Designing a Nanobody Against the Protein Component of Ribonuclease P

A surface that mixes acidic and basic side chains with small nonpolar patches poses a double problem: a binder must cover the patches without stranding the charges between them. The site studied here, formed by helices and loops of the ribonuclease P protein component from a Bacillota bacterium, was of this kind. All structures were predicted, and every verdict on binding was computed from them rather than measured.

The target sequence was: MEKIERLRKNEQFRRVFKSGKAFVGNKIVVYALENALSYSRVGITVSRKLGGAVERNQLKRIVREAWRAHEGELRKGFDLVLAPRMKAKTASFREISCELQQLLVKGNIIEIVARDGEKSDTAQEGKG

The starting nanobody was: EVQLVESGGGVVQPGGSLRLSCAASGSITNVLLMAWYRQAPGKQRELVALIFDDGSTESADSVKGRFTISRVNAKDTVYLQMNSLRPEDTALYYCYMNRLLGRRGVKYWGQGTLVTVSS

The predicted pose of the binder on its target:
């Protein structure tokens, strides 16, 4: 099982901004810094220029949900900061998810390595 | 239900070329990416090349300049053009698709098509 924690402290975010690499998309920026831990940490920051508290919380939630689609593939030992840009405010969830995945692959931050014997997911929706 | 069907595998001499095709059955929405993976005997399955919904691509370093992933106008078919084939490219090649079902990522794998590069 892979263990992923949240970045919580301002010092952790500042270290990633200062020393990490930035992978810049139109809608989101991914900052990545290798850490010395056996696990990765992920934080989301939304600039105040992107809106009021309600708008920023909504955008933070969308980015977090998009991140969850890829977190199972995250390489160990990274501190990540996900920072939406202005164009994310008008982007669909799919557009944000797609760009996030592109940036994570480009940065070699996720490892798309199938486990032996991995099968297709069930396509049926679980509505009941 | 989505099913991926590969074709185009076969036996080829070193330096030769093959083109793999992968077609998705059914109606496909919210695709994030499609990809080719390969698995040689005794090795883990590895990424060969991928293409995102917006058409941008990435390839493994071991195949850069030799393999090209592409997609024709529809999102349900992807190709792998394989040039300058080497014996180490011998593997079972799998088609892969990642899409959103709601906000959940789901993965689909094909059955694989065999590529053998030998003298």
């Amino acid at each position: 099982m892979e263990k992923i924690e949240r970045l919580r402290k301002n010092e952790q975010f500042r270290r990633v901004f200062k020393s990490g690499k930035a992978f810049v998309g139109n809608k989101i920026v991914v900052y990545a810094l290798e850490n010395a831990l056996s696990y990765s940490r992920v934080g989301i920051t939304v600039s105040r220029k992107l809106g009021g508290a309600v708008e920023r919380n909504q955008l933070k939630r969308i980015v977090r949900e998009a991140w969850r689609a890829h977190e199972g593939e995250l390489r160990k030992g990274f501190d990540l900061v996900l920072a939406p840009r202005m164009k994310a405010k008008t982007a669909s969830f799919r557009e944000i998810s797609c760009e996030l995945q592109q940036l994570l692959v480009k940065g070699n931050i996720i490892e798309i390595v199938a486990r032996d014997g991995e099968k297709s997911d069930t396509a049926q929706e679980g509505k009941g | 239900e989505v099913q991926l069907v590969e074709s185009g595998g076969g036996v080829v001499q070193p330096g030769g070329s093959l083109r793999l095709s992968c077609a998705a059955s059914g109606s496909i929405t919210n695709v994030l990416l499609m990809a080719w993976y390969r698995q040689a005997p005794g090795k883990q399955r590895e990424l060969v090349a991928l293409i995102f919904d917006d058409g941008s691509t990435e390839s493994a370093d071991s195949v850069k300049g030799r393999f090209t992933i592409s997609r024709v106008n529809a999102k349900d078919t992807v190709y792998l053009q394989m040039n300058s084939l080497r014996p180490e490219d011998t593997a079972l090649y799998y088609c892969y698709m990642n899409r959103l079902l709601g906000r959940r990522g789901v993965k689909y794998w094909g059955q694989g098509t065999l590529v053998t590069v030998s003298s």

Residues were numbered sequentially along each chain, without an antibody numbering scheme. Initially, the binder's CDR1 and CDR2 lay along the target helix running from F93 to K106. CDR3 touched that helix and reached E65, E73 and D121, while the framework met the target loop around I112. Each round was compared with the working design, the best one up to that point.

Round 1 combined V106I and Y108R in CDR3 and was predicted to impair binding. The binder's V106 had rested against target D121, and its Y108 had grazed the same loop. The variant could not be placed reliably on the target, so the contacts offered no explanation, and neither swap was kept.

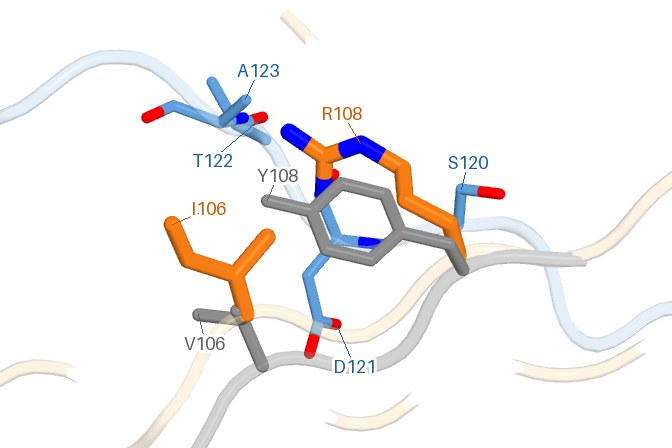
V106I and Y108R, laid onto the earlier pose near target S120 to A123, with old side chains in gray, new ones in orange and target residues in blue. In every panel, a dashed line is a polar contact in that particular model; the description keeps to bonds found in a majority of the models.

In round 2, the CDR2 swap E58K was predicted to tighten binding. Glutamate had only brushed target V105, whereas lysine lay against it and hydrogen-bonded to its backbone. Lysine can donate a hydrogen bond to a carbonyl and glutamate cannot, which probably explained the gain. K58 entered the working design.

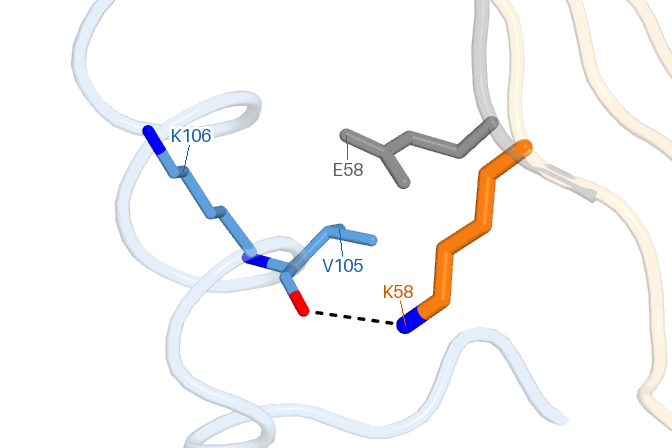
E58K beside target V105 and K106.

Round 3 lengthened a CDR2 acid with D53E, leaving predicted binding essentially unchanged. Glutamate preserved the salt bridge to target R94 and added packing against R94 and C98. The extra reach apparently offered little, and D53 stayed.

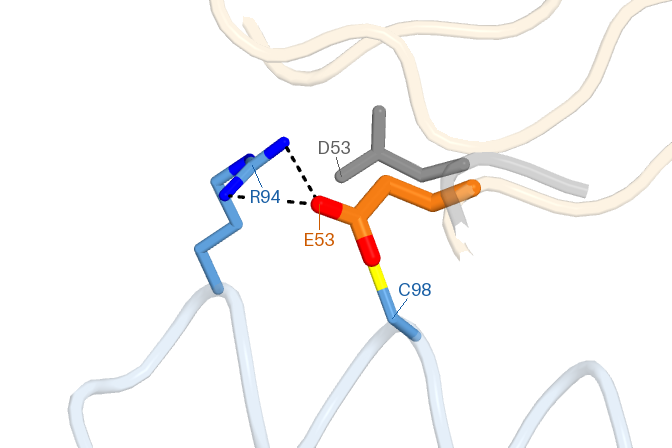
D53E with target R94 and C98.

With K107R and Y108N in CDR3, the round 4 variant was predicted to bind more tightly. Arginine retained lysine's salt bridges to target E73 and E118 and its backbone hydrogen bonds with D121. It added a hydrogen bond to the V113 backbone and leaned against R115, despite their like charges. Asparagine largely gave up tyrosine's packing on target S120. Arginine's broader hydrogen-bonding group may have helped, but the swaps were not separated, and both were carried forward.

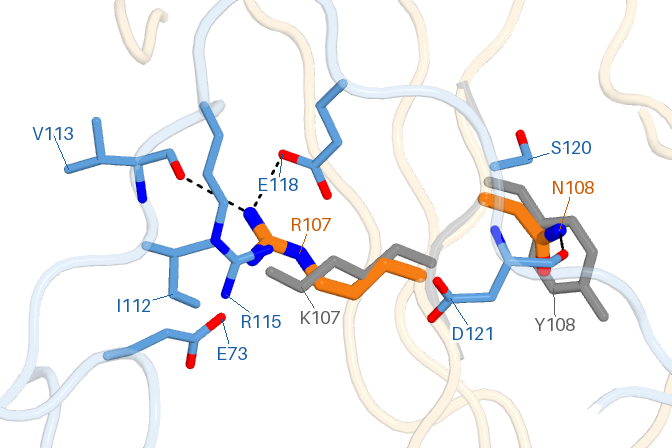
K107R and Y108N among target E73, V113, R115, E118, S120 and D121.

Round 5 introduced L32F in CDR1, which was predicted to impair binding severely. Leucine had sat against target S97 and C98, but the phenylalanine variant yielded no dependable pose. The ring may have been hard to accommodate among its neighbours in this particular design, and leucine was retained.

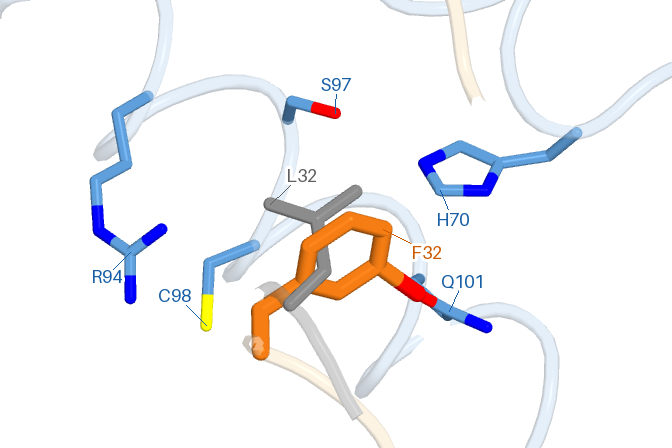
L32F near target R94, S97, C98 and Q101.

G105L, the CDR3 swap of round 6, was predicted to improve binding. Glycine had scarcely reached target A69, and leucine packed against it, plausibly covering an unused nonpolar spot. The binder's R107 also traded its hydrogen bond to the V113 backbone for one to the A69 backbone and lost its close approach to R115. L105 joined the working design.

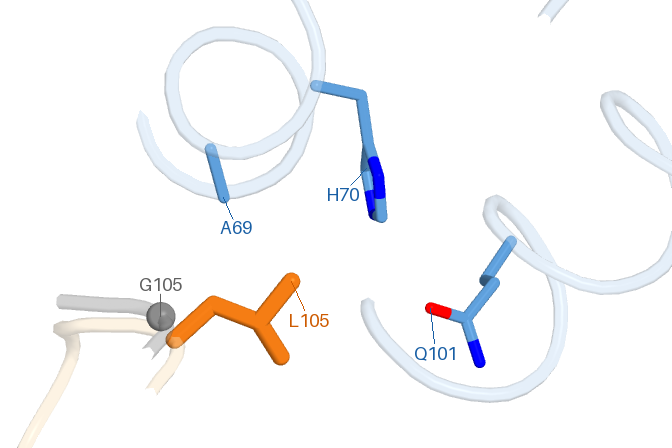
G105L beside target A69, H70 and Q101.

Round 7 removed a CDR3 side chain with R103G, and the variant was predicted to bind far more weakly. Arginine had packed against target F93 and E65 and formed a salt bridge with the latter. Glycine could do neither, suggesting that the long, charged side chain was an anchor. R103 was kept.

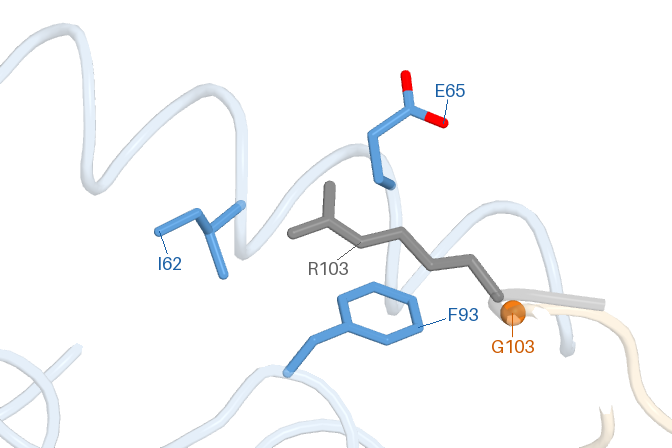
R103G facing target I62, E65 and F93.

Round 8 brought together I28V, L32F, D53G and N108Y, a set predicted to improve binding. Position 28 in CDR1 made no lasting contact before or after. F32 extended leucine's footprint on target S97 and C98 to R94 and Q101, while G53 gave up the salt bridge to R94. The restored Y108 packed against target E125 and hydrogen-bonded to it. Since L32F alone had fared badly, its effect evidently depended on context. Removing D53, which had also touched C98, may have made room for the ring, although no variant tested this separately. All four swaps were adopted.

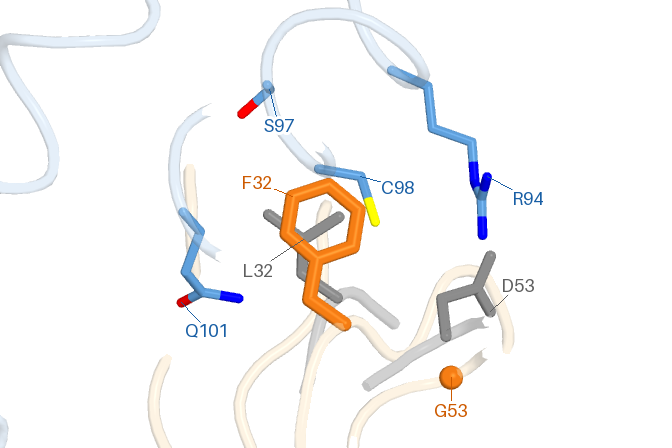
L32F and D53G along target R94, S97, C98 and Q101.

In round 9, Y96L and R103V in CDR3 were predicted to weaken binding greatly. The binder's Y96 had packed against target I112, and its R103 against E65 and F93. No credible pose emerged for the variant, which was discarded. Losing R103 could have sufficed, given round 7, so the effect of Y96L remained unknown.

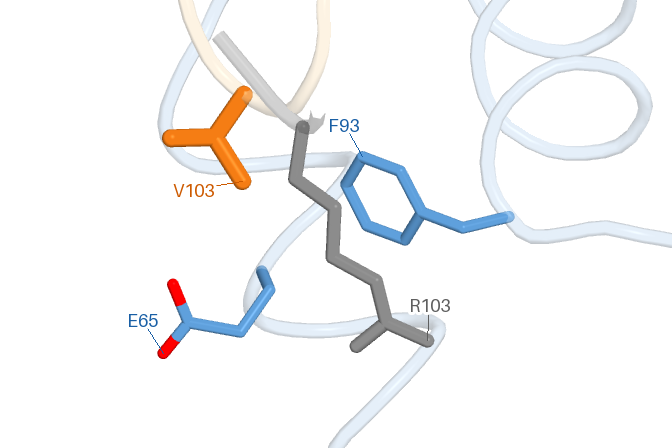
R103V near target E65 and F93.

The round 10 variant carried D54Y and K58Y in CDR2 with N98R and R107K in CDR3, and was predicted to bind much more weakly. In a shifted pose, Y54 gained packing on target Q102, but Y58 lost lysine's hydrogen bond to V105, and R98 lost asparagine's to Q101. K107 still held target E73 and D121, though not the A69 backbone. The lost hydrogen bonds probably contributed, but no single swap could be blamed, and none was kept.

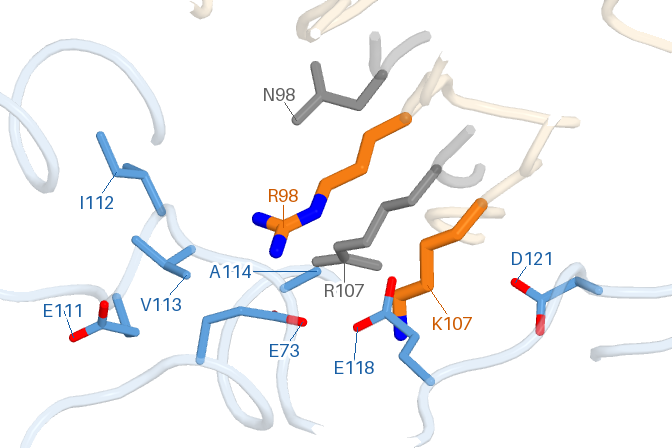
R107K and N98R among target E73, E111 to A114, E118 and D121.

Round 11 added a hydroxyl in CDR1 through F32Y, which was predicted to impair binding. Tyrosine hydrogen-bonded to target S97 and the R94 backbone but no longer packed against R94, and the binder's R99 lost its salt bridge to target E125. The new bonds apparently did not repay these losses and the cost of taking a hydroxyl out of water. F32 remained.

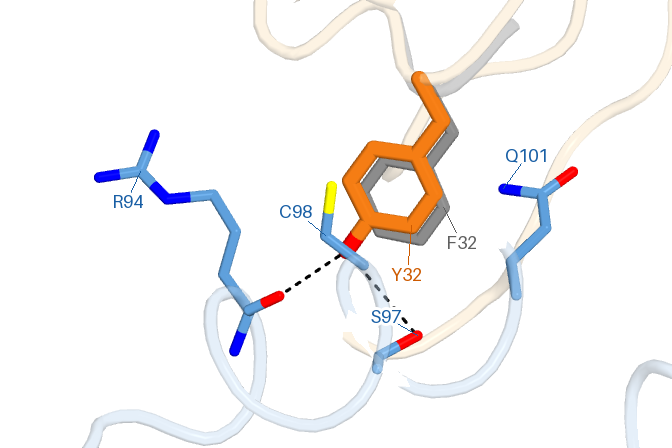
F32Y against target R94, S97, C98 and Q101.

For F32N and R107H, paired in round 12, much weaker binding was predicted. Asparagine kept only target C98 from the ring's footprint. Histidine, shorter than arginine and mostly uncharged, lost the salt bridge to E73 and the hydrogen bonds to A69 and D121. Either change could have been costly, and both were dropped.

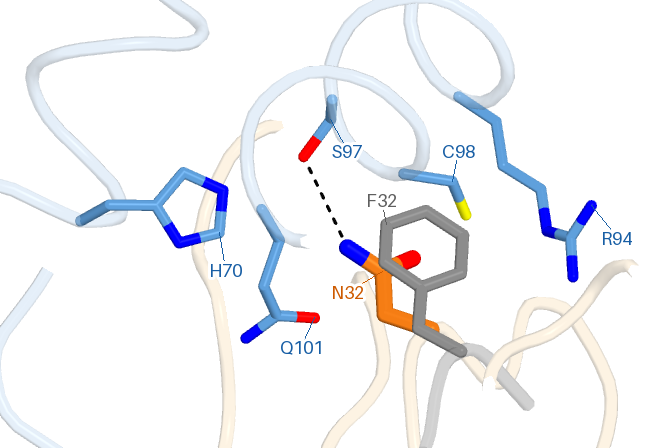
F32N near target R94, S97, C98 and Q101.

Round 13 combined V31G, F32I, R103M and Y108F and was predicted to impair binding heavily. Position 31 in CDR1 remained peripheral, while the branched I32 made no stable contact with the target. M103 still packed against target E65 and F93 but could not form the salt bridge. F108, lacking a hydroxyl, left E125 for S120. Nonpolar packing seemed a poor substitute for these polar interactions, although their shares could not be separated from the loss of F32. The working design stood.

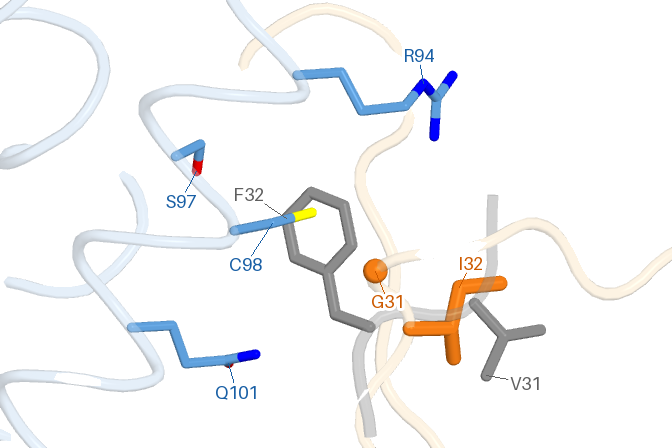
F32I and V31G beside target R94, S97, C98 and Q101.

R107G, tested alone in round 14, was predicted to weaken binding. The links to target A69, E73 and D121 disappeared, the pose moved, and the binder's N98, R99 and W109 lost polar contacts as well. This suggested that the arginine helped position the surrounding loop, and it was retained.

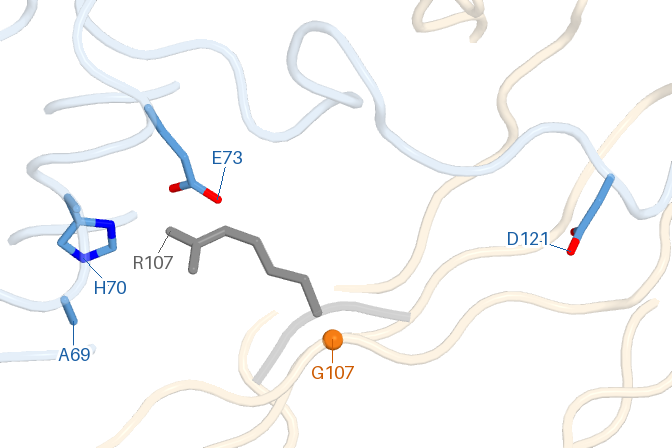
R107G near target A69, H70, E73 and D121.

Round 15 tried L50M in CDR2, with no appreciable change in predicted binding. Methionine packed against target V105, which leucine had only skimmed, and the binder's S56 gained a hydrogen bond to target K106. These additions apparently counted for little, and L50 stayed.

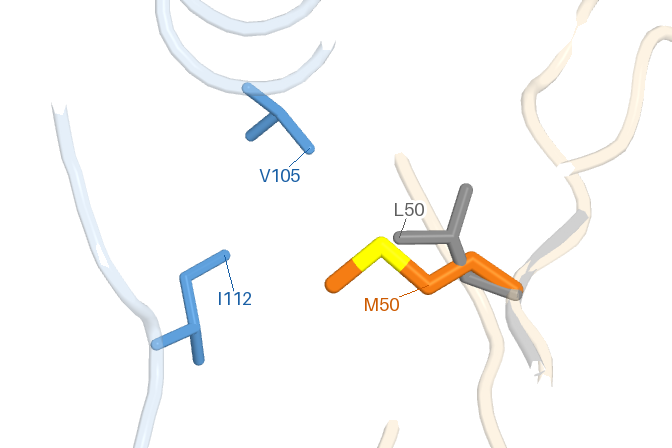
L50M beside target V105 and I112.

The best design overall was therefore that of round 8, which differed from the start by I28V, L32F, D53G, E58K, G105L and K107R. Its interface was modelled with confidence, and it was predicted to bind far more tightly than the starting nanobody.

Its sequence was: EVQLVESGGGVVQPGGSLRLSCAASGSVTNVFLMAWYRQAPGKQRELVALIFGDGSTKSADSVKGRFTISRVNAKDTVYLQMNSLRPEDTALYYCYMNRLLGRRLVRYWGQGTLVTVSS

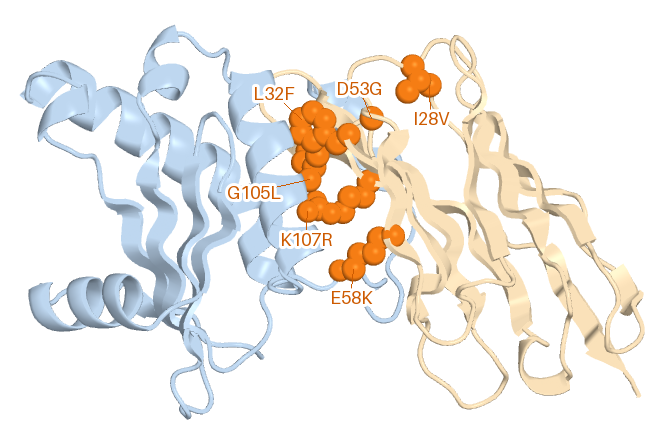
The final complex, with the target in pale blue, the binder in pale orange and the side chains that differ from the start as orange spheres.

Overall, the predictions favored long, positively charged CDR3 side chains facing the target's acids: R103 across E65 and F93, and R107 at E73, with its backbone paired to D121. They also favored leucine at binder position 105 to cover target A69, and lysine at 58 to reach the V105 backbone. Phenylalanine at 32 suited the helix face from R94 to Q101, but only in the design that also carried V28, G53 and Y108. The hydrogen bonds from binder N98 to target Q101 and from Y108 to E125, and the packing of Y37 and Y96 on I112, completed the main interface, though their individual worth was not established. The predictions argued against stripping either arginine, adding a hydroxyl to F32, or introducing that ring without regard to its surroundings, and they gave no reward for extra reach at positions 50 or 53.